Engineer: The target is small ribosomal subunit protein uS15 from Metallosphaera sedula: MNKRRANGSSHSTRPVRTGSPKWVRFSREEVEMLIEELAKKGYTPSMIGIVLRDQYGIPLAKPIIGKKVNQFLKDKGLASQIPEDLFNLIRRAVNVRRHLNEYPGDKTAKKGLEEIESKIRRLSRYYKRVEKLPQDWTYDPAKAELLVSASS

The starting design is a 65-residue minibinder: HEEEEEEEEDEELIIELLDEFENYMKYYYKKYGFDEEIYDELLDEYLEYIVELFKRRRRRRRRRH

Structure prediction before any mutation:
């Protein structure tokens, strides 16, 4: 039994509280279009957030579009859809790399990072074979840092 | 819904299967040394086996219903 009646209920777009003239000029639809275009170019949700902030003056997308960038892309079928297990390995690699930045002489952590990154490469090869990752996807520690920061 | 649950169960297994592969390759490297061409060939064969294994698991579940 499906009682969903899709009425265009008015959900007003919440404006950004802190005034910057640039992001006040962008409608919800314009921001959504920007996010879609960036996702099609291969940007992750976190990188999209950085681009929106740094190049378009939009410090936070969620107040404008009503959801996180990741959820918006998932709803549109445009998310890069990094499988949860791959994402968890990437998060562990980022955490170990942050530790190594503070303690560079930790040989055990260095070996652990090498092992985690090898797993990331093997698992990504599997997900490319089953078409859950784009064929041109690569592991990049700089992108990985942004990816983990956006989902925390 | 059922397709998403089947894929999630396969994702839970893939890490363990890749760990088994790495353990085997560590043994291989100790005996013969590292050879990138052999590593890539064996990994491709193993991944093909995994894909077929998961396809058979999905078909068996559908037949029960």
């Amino acid at each position: 039994m499906n009682k969903r009646r899709a009425n265009g209920s008015s959900h007003s777009t919440r404006p950004v509280r802190t005034g910057s003239p640039k992001w006040v000029r962008f409608s919800r639809e314009e921001v959504e279009m920007l996010i879609e275009e960036l996702a099609k170019k291969g940007y992750t949700p976190s990188m999209i957030g950085i681009v929106l902030r740094d190049q378009y003056g939009i410090p936070l997308a969620k107040p404008i579009i009503g959801k996180k960038v990741n959820q918006f892309l998932k709803d549109k079928g445009l998310a890069s859809q990094i499988p949860e297990d791959l994402f968890n390995l990437i998060r562990r690699a980022v955490n170990v790399r942050r530790h190594l930045n503070e303690y560079p002489g930790d040989k055990t952590a260095k070996k652990g990072l090498e092992e985690i990154e090898s797993k990331i490469r093997r698992l990504s090869r599997y997900y490319k074979r089953v078409e859950k990752l784009p064929q041109d996807w690569t592991y990049d520690p700089a992108k990985a840092e942004l990816l983990v920061s956006a989902s925390s | 819904h059922e397709e998403e649950e089947e894929e999630e169960e396969d994702e839970e297994l893939i890490i363990e299967l890749l760990d088994e592969f790495e353990n085997y390759m560590k043994y291989y490297y100790k005996k013969y040394g590292f050879d990138e061409e052999i590593y890539d060939e064996l990994l491709d064969e193993y991944l093909e086996y995994i894909v077929e294994l998961f396809k058979r698991r999905r078909r068996r579940r559908r037949r029960r219903h």

Analyst: All structures and binding changes here are computed predictions, not laboratory measurements.

Engineer: Say we engineer L47I into the binder's second helix. The starting design has no reliable pose, so the leucine's partners are unknown. Gain, loss, or no real change in binding?

Analyst: A predicted gain, making this the best design so far. I47 rests against target R125, Y126 and R129. Isoleucine branches closer to the backbone than leucine, which may suit the surface formed by the tyrosine ring and the arginines' hydrocarbon stems.

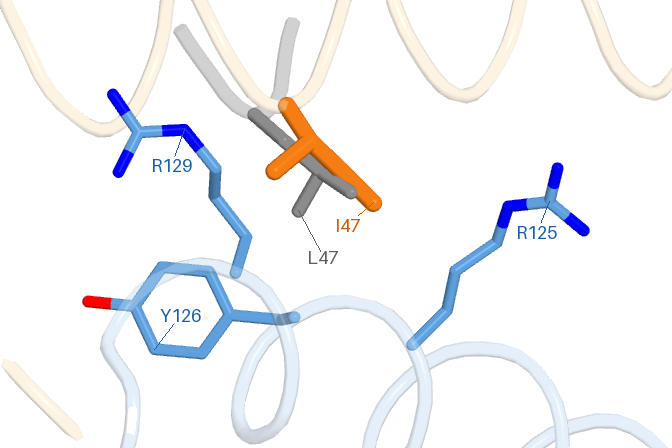
Binder mutation L47I, with the old side chain in gray, the new one in orange, and target R125, Y126 and R129 in blue. Only one of the repeated predictions is pictured each time, with dashes for its possible hydrogen bonds; the text goes by what most predictions agree on, which may be fewer bonds.

Engineer: What would you expect R64Q to do to binding, if anything? This arginine, at the end of helix 2, has no consistent target partner.

Analyst: Probably nothing, and it is not kept. The glutamine finds no partner either. Binder H1 and E4 reach target K67 and N70, respectively, without evident benefit.

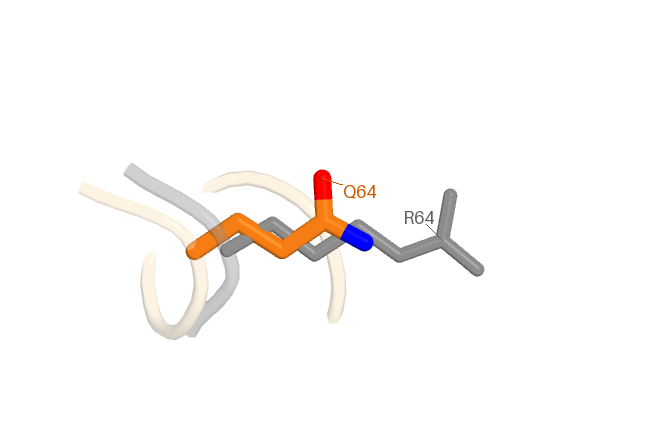
R64Q, with the old binder overlaid on the new pose and no target residue near enough to show.

Engineer: Binder D19, in helix 1, forms salt bridges with target K119 and R122. In helix 2, L43 lies against target R125, and I47 against R125, Y126 and R129. Does a variant with D19Y, L43A and I47Y hold on as well as before?

Analyst: No, it is predicted to hold on far less well and is dropped. No dependable pose remains. Losing a charge pair, shrinking one contact residue and enlarging another could each contribute.

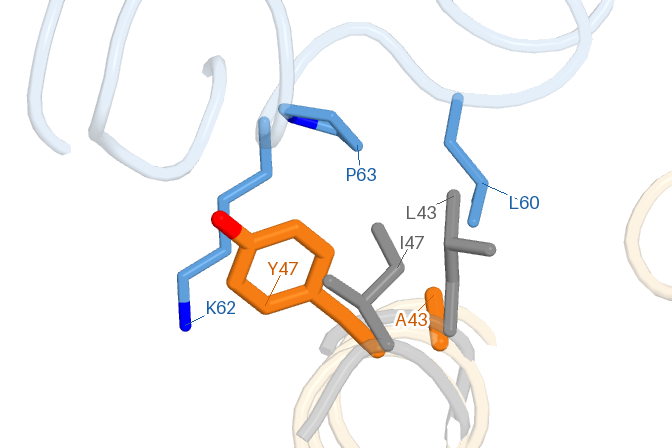
I47Y and L43A with target L60, K62 and P63, the old binder overlaid on the new pose.

Engineer: Is I14V bad news for binding? This helix 1 isoleucine sits against target Y126.

Analyst: No, good news: predicted binding rises, and the mutation is kept. V14 still meets Y126, while binder L43 gains contact with target R122. Binder E11 no longer sits near the like-charged target D85, though binder D19 loses its bridge to target K119. The benefit may come from the helices resettling in this particular sequence, more than from valine itself.

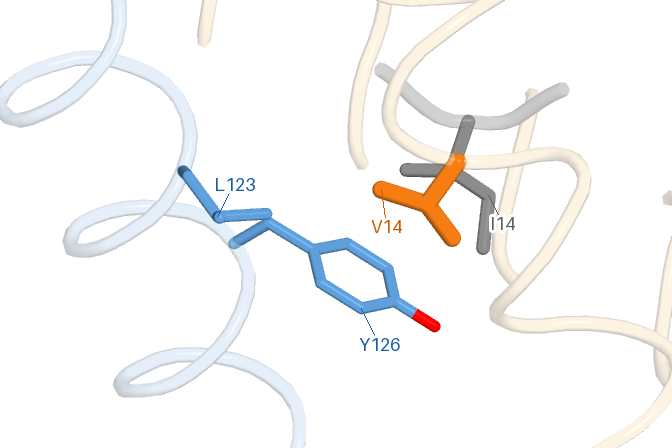
I14V beside target L123 and Y126.

Engineer: Say we put E11Q and I15M into helix 1. E11 forms a salt bridge with target K132, and I15 touches target D85 and L123. Gain, loss, or no real change?

Analyst: A slight predicted gain, and both carry forward. Q11 hydrogen-bonds to target Y127, and M15 lies against target K119 and L123. A neutral amide and a flexible hydrophobic chain may suit this patch of mixed charge, but neither can be credited alone.

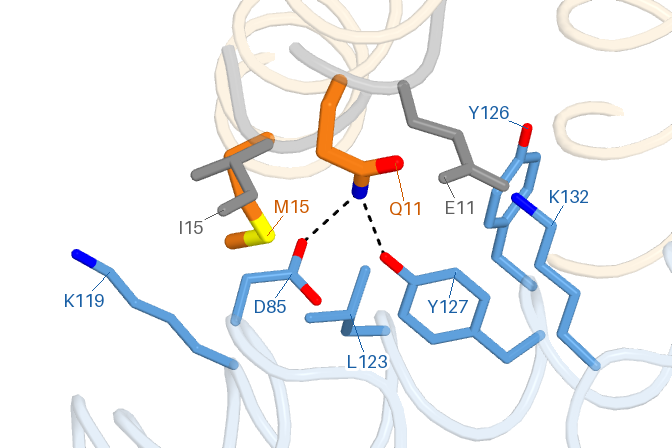
E11Q and I15M among target D85, K119, L123, Y126, Y127 and K132.

Engineer: What would you expect from D35G, E45I and V51K together? Binder D35 in the loop and E45 in helix 2 make no lasting contact, while V51, also in helix 2, leans on target R129.

Analyst: They probably weaken binding, so none is kept. G35 and I45 stay unengaged, and K51 touches target V130 and hydrogen-bonds to the backbone of R129. The binder's N-terminus picks up target L60 and K68, but binder M15 loses target L123, and binder E36 and D40 lose salt bridges to target R121. Those losses may outweigh the additions, though the responsible mutation is unclear.

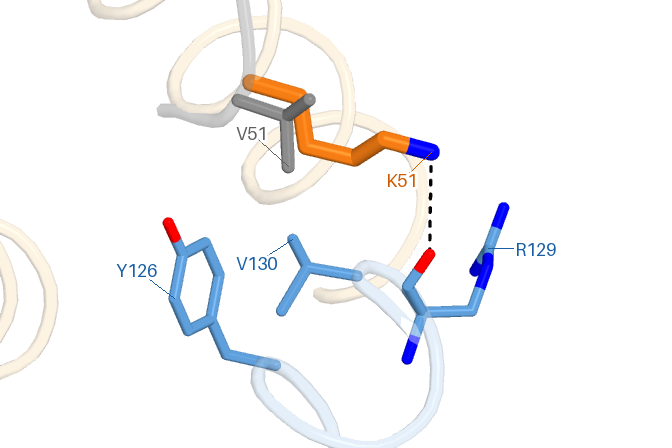
V51K with target Y126, R129 and V130, the old binder overlaid on the new pose.

Engineer: Does a variant with F34L and V51A hold on as well? Binder F34 is a loop residue with no regular partner, and V51 rests on target R129.

Analyst: No, it is expected to hold on less well, and both are discarded. L34 has no partner either, and A51 only grazes target Y126, R129 and V130. Despite new contacts with target K68 and D85, binder M15 and L18 lose packing against target L123 and R122, and binder E36 loses its bridge to target R121. The interface seems to loosen well beyond the mutated sites.

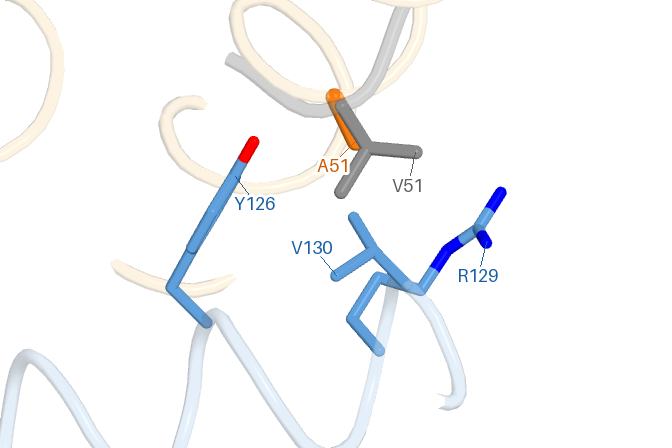
V51A with target Y126, R129 and V130, the old binder superimposed on the new pose.

Engineer: Frankly, are E8K and F54I bad news? E8 in helix 1 has no stable contact, and F54 in helix 2 just brushes target Y126.

Analyst: No, mildly good news: predicted binding rises slightly, giving the best design so far. K8 remains unengaged and I54 still only brushes Y126, but the binder shifts. Its I50 now meets Y126 and its E7 pairs with target K68. Meanwhile, binder V51 eases off target R129, binder E36 loses its bridge to target R121, and binder R58 approaches the like-charged target K132. Any benefit is probably indirect.

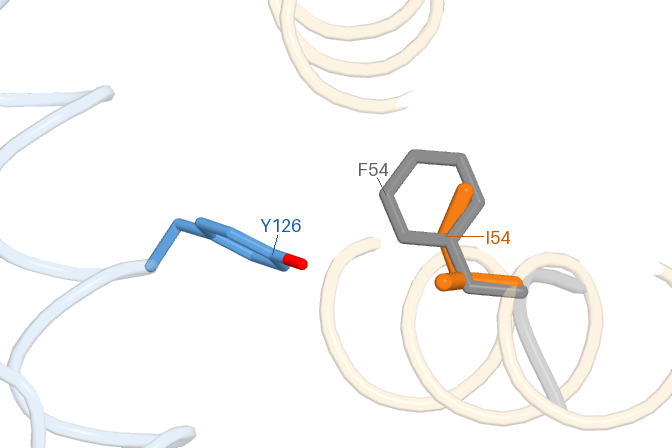
F54I near target Y126, the old binder overlaid on the new pose.

Engineer: Say we introduce Y28L, at a helix 1 position that does not consistently reach the target. Gain, loss, or no real change?

Analyst: No real change is predicted, so Y28 stays. The leucine is equally uninvolved. The pose moves, adding contacts with target D85 and K119 and shedding others with K68, R121 and L123, apparently an even trade.

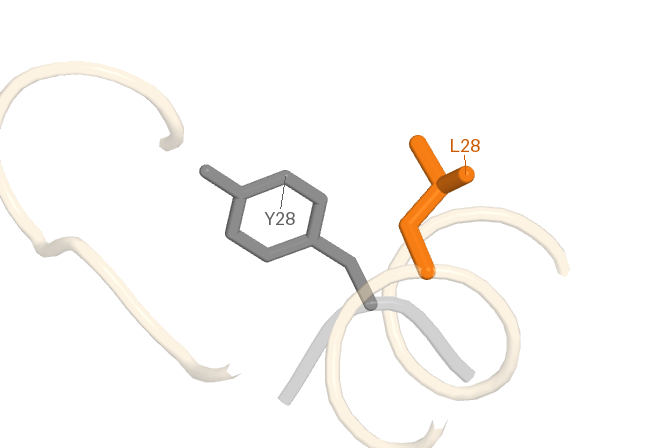
Y28L, with no target residue near enough to show.

Engineer: What would you expect V51A to do by itself? In the best design so far, V51 only skims target Y126, R129 and V130.

Analyst: Probably nothing, and the valine stays. A51 skims Y126 and V130. In a shifted pose, binder D40 gains a backbone hydrogen bond with target R125, while some contacts with target K68, R121 and R122 go. The valine now has little packing to lose, which may explain the contrast with the variant that paired this mutation with F34L.

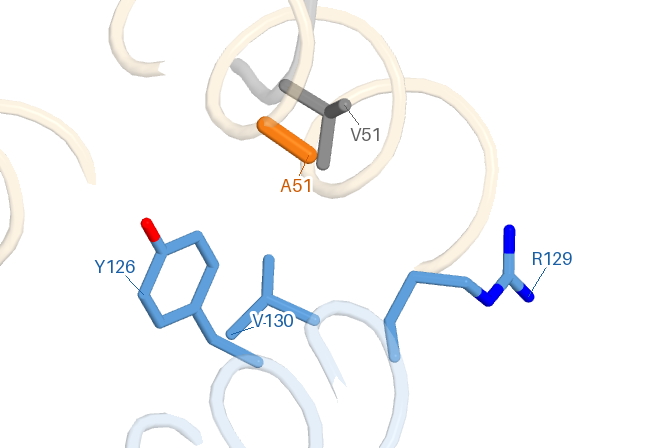
V51A beside target Y126, R129 and V130.

Engineer: In helix 1, binder L18 nestles against target R122 and L123 and makes a backbone hydrogen bond with R122, while E3 lightly touches target K62 and K68. E36 in helix 2 grazes target R121. Does a variant with E3Y, L18Q and E36Y hold on as well?

Analyst: No, its predicted hold is far weaker, and it is set aside. There is no trustworthy pose to inspect. Making a well-packed leucine polar is a plausible cause, but two acids also disappear near positive target residues.

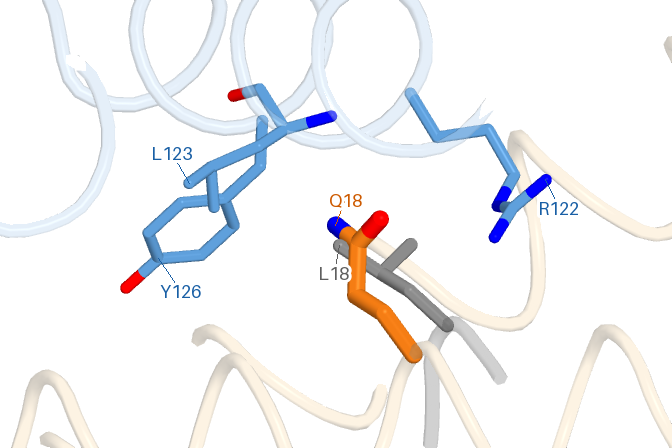
L18Q with target R122, L123 and Y126.

Engineer: Is L18E alone bad news? It replaces that same leucine lying against target R122 and L123.

Analyst: Yes, predicted binding suffers, so L18 stays. E18 still touches R122 and hydrogen-bonds to the backbone of L123. The binder shifts, gaining contacts with target L89, K119 and Y127 but losing ones with K68 and R121. Glutamate is costly to strip of water and probably cannot replace leucine's hydrophobic fit against L123.

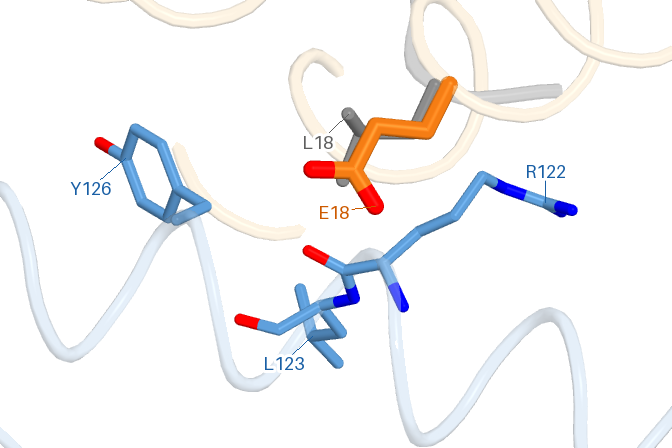
L18E with target R122, L123 and Y126.

Engineer: Say we combine V14I, Y29K and K55R. Binder V14 touches target Y126, while Y29 in helix 1 and K55 in helix 2 have no persistent partners. Gain, loss, or no real change?

Analyst: A predicted gain, and all three join the best design so far. The restored I14 still meets Y126, K29 has no partner, and R55 sits near the like-charged target R129. Contacts with target K68 and R121 are lost, so the contacts do not explain the improvement. It does suggest that valine at binder position 14 is not essential.

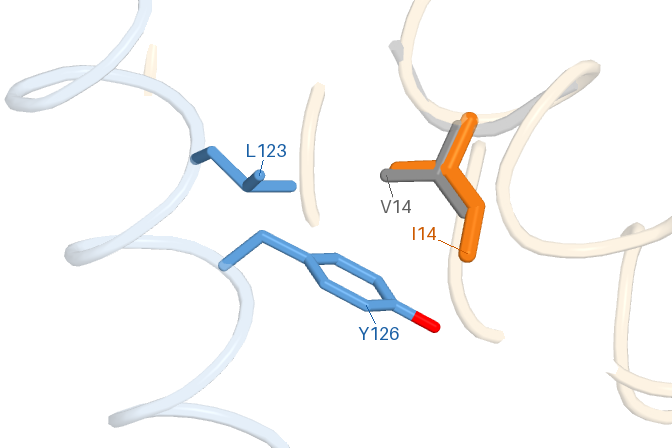
V14I with target L123 and Y126, the old binder overlaid on the new pose.

Engineer: What would you expect L18E to do in this background? L18 still lies against target R122 and L123, with its backbone hydrogen bond to R122.

Analyst: Probably weaken binding greatly, and it is rejected. E18 forms a salt bridge with R122, but the leucine's packing is gone. Binder D19 loses its own bridge to R122, and binder E22 and D40 stop packing against target R122 and R125, respectively. New contacts from the binder's N-terminus to target L60, K62 and K68 do not compensate. The added acid may merely compete for an arginine that is already paired.

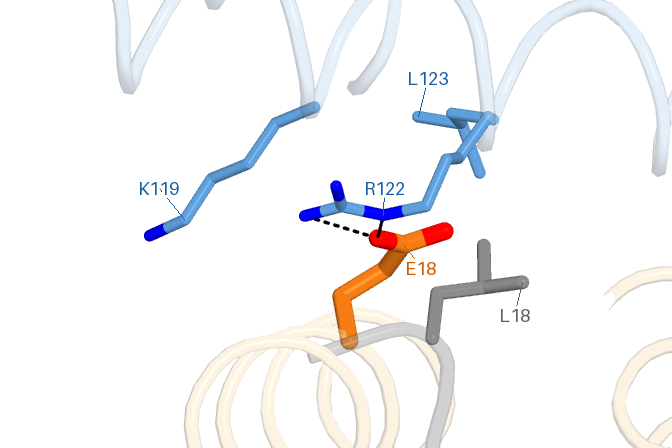
L18E with target K119, R122 and L123.

Engineer: Does a variant with F34L and R64Q hold on as well? Neither the loop phenylalanine nor the helix 2 arginine keeps contact with the target.

Analyst: Yes, about as well by prediction, so neither is adopted. Both new residues also lack lasting contacts, which probably explains the small effect. Target R129 gains a salt bridge with binder D44, loses packing with binder E48 and is no longer near binder R55.

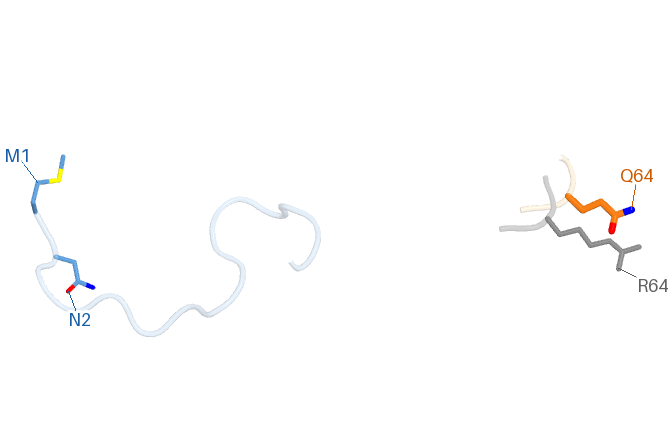
R64Q with target M1 and N2.

Engineer: Which design is best overall?

Analyst: The one carrying E8K, E11Q, I15M, Y29K, L47I, F54I and K55R, with position 14 back to isoleucine. It is predicted to bind far better than the start, with moderate confidence in the interface. Its sequence is: HEEEEEEKEDQELIMELLDEFENYMKYYKKKYGFDEEIYDELLDEYIEYIVELIRRRRRRRRRRH

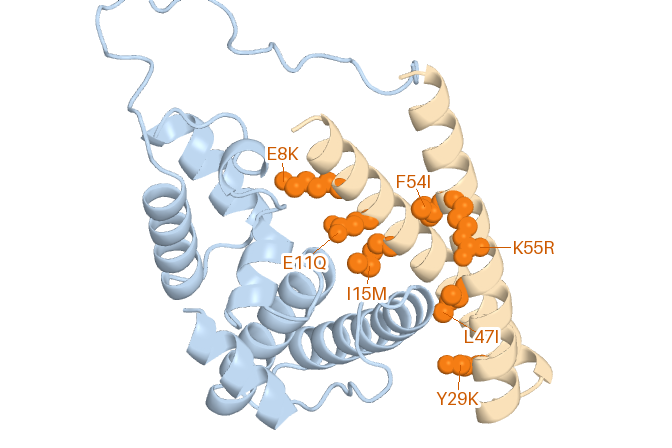
The final complex, with the target in pale blue, the binder in pale orange and side chains that differ from the start as orange spheres.

Engineer: So what does this target want from a binder?

Analyst: The predictions favor hydrophobic side chains against the target helix running from R122 to R129. Binder I47 meets target R125, Y126 and R129, and isoleucine does better there than leucine. Binder I14, I50 and V51 gather around target Y126, with valine also acceptable at 14 and alanine tolerated at 51 in one background. Binder L18 covers target R122 and L123, and binder M15 reaches target L89 and L123.

Around that core, they favor acids facing the target's positive residues: binder D19 and E22 pair with target R122, D44 with R125, E48 with R129, and E7 with K132. Binder D40 and L43 add packing against target R125, and neutral binder Q11 sits against the acidic target D85.

They argue against trading binder L18 for glutamate, even when a salt bridge results, and against changing binder D19, L43 and I47 together to tyrosine, alanine and tyrosine. Extra contacts from the binder's N-terminus appear to be no substitute for keeping the core packed.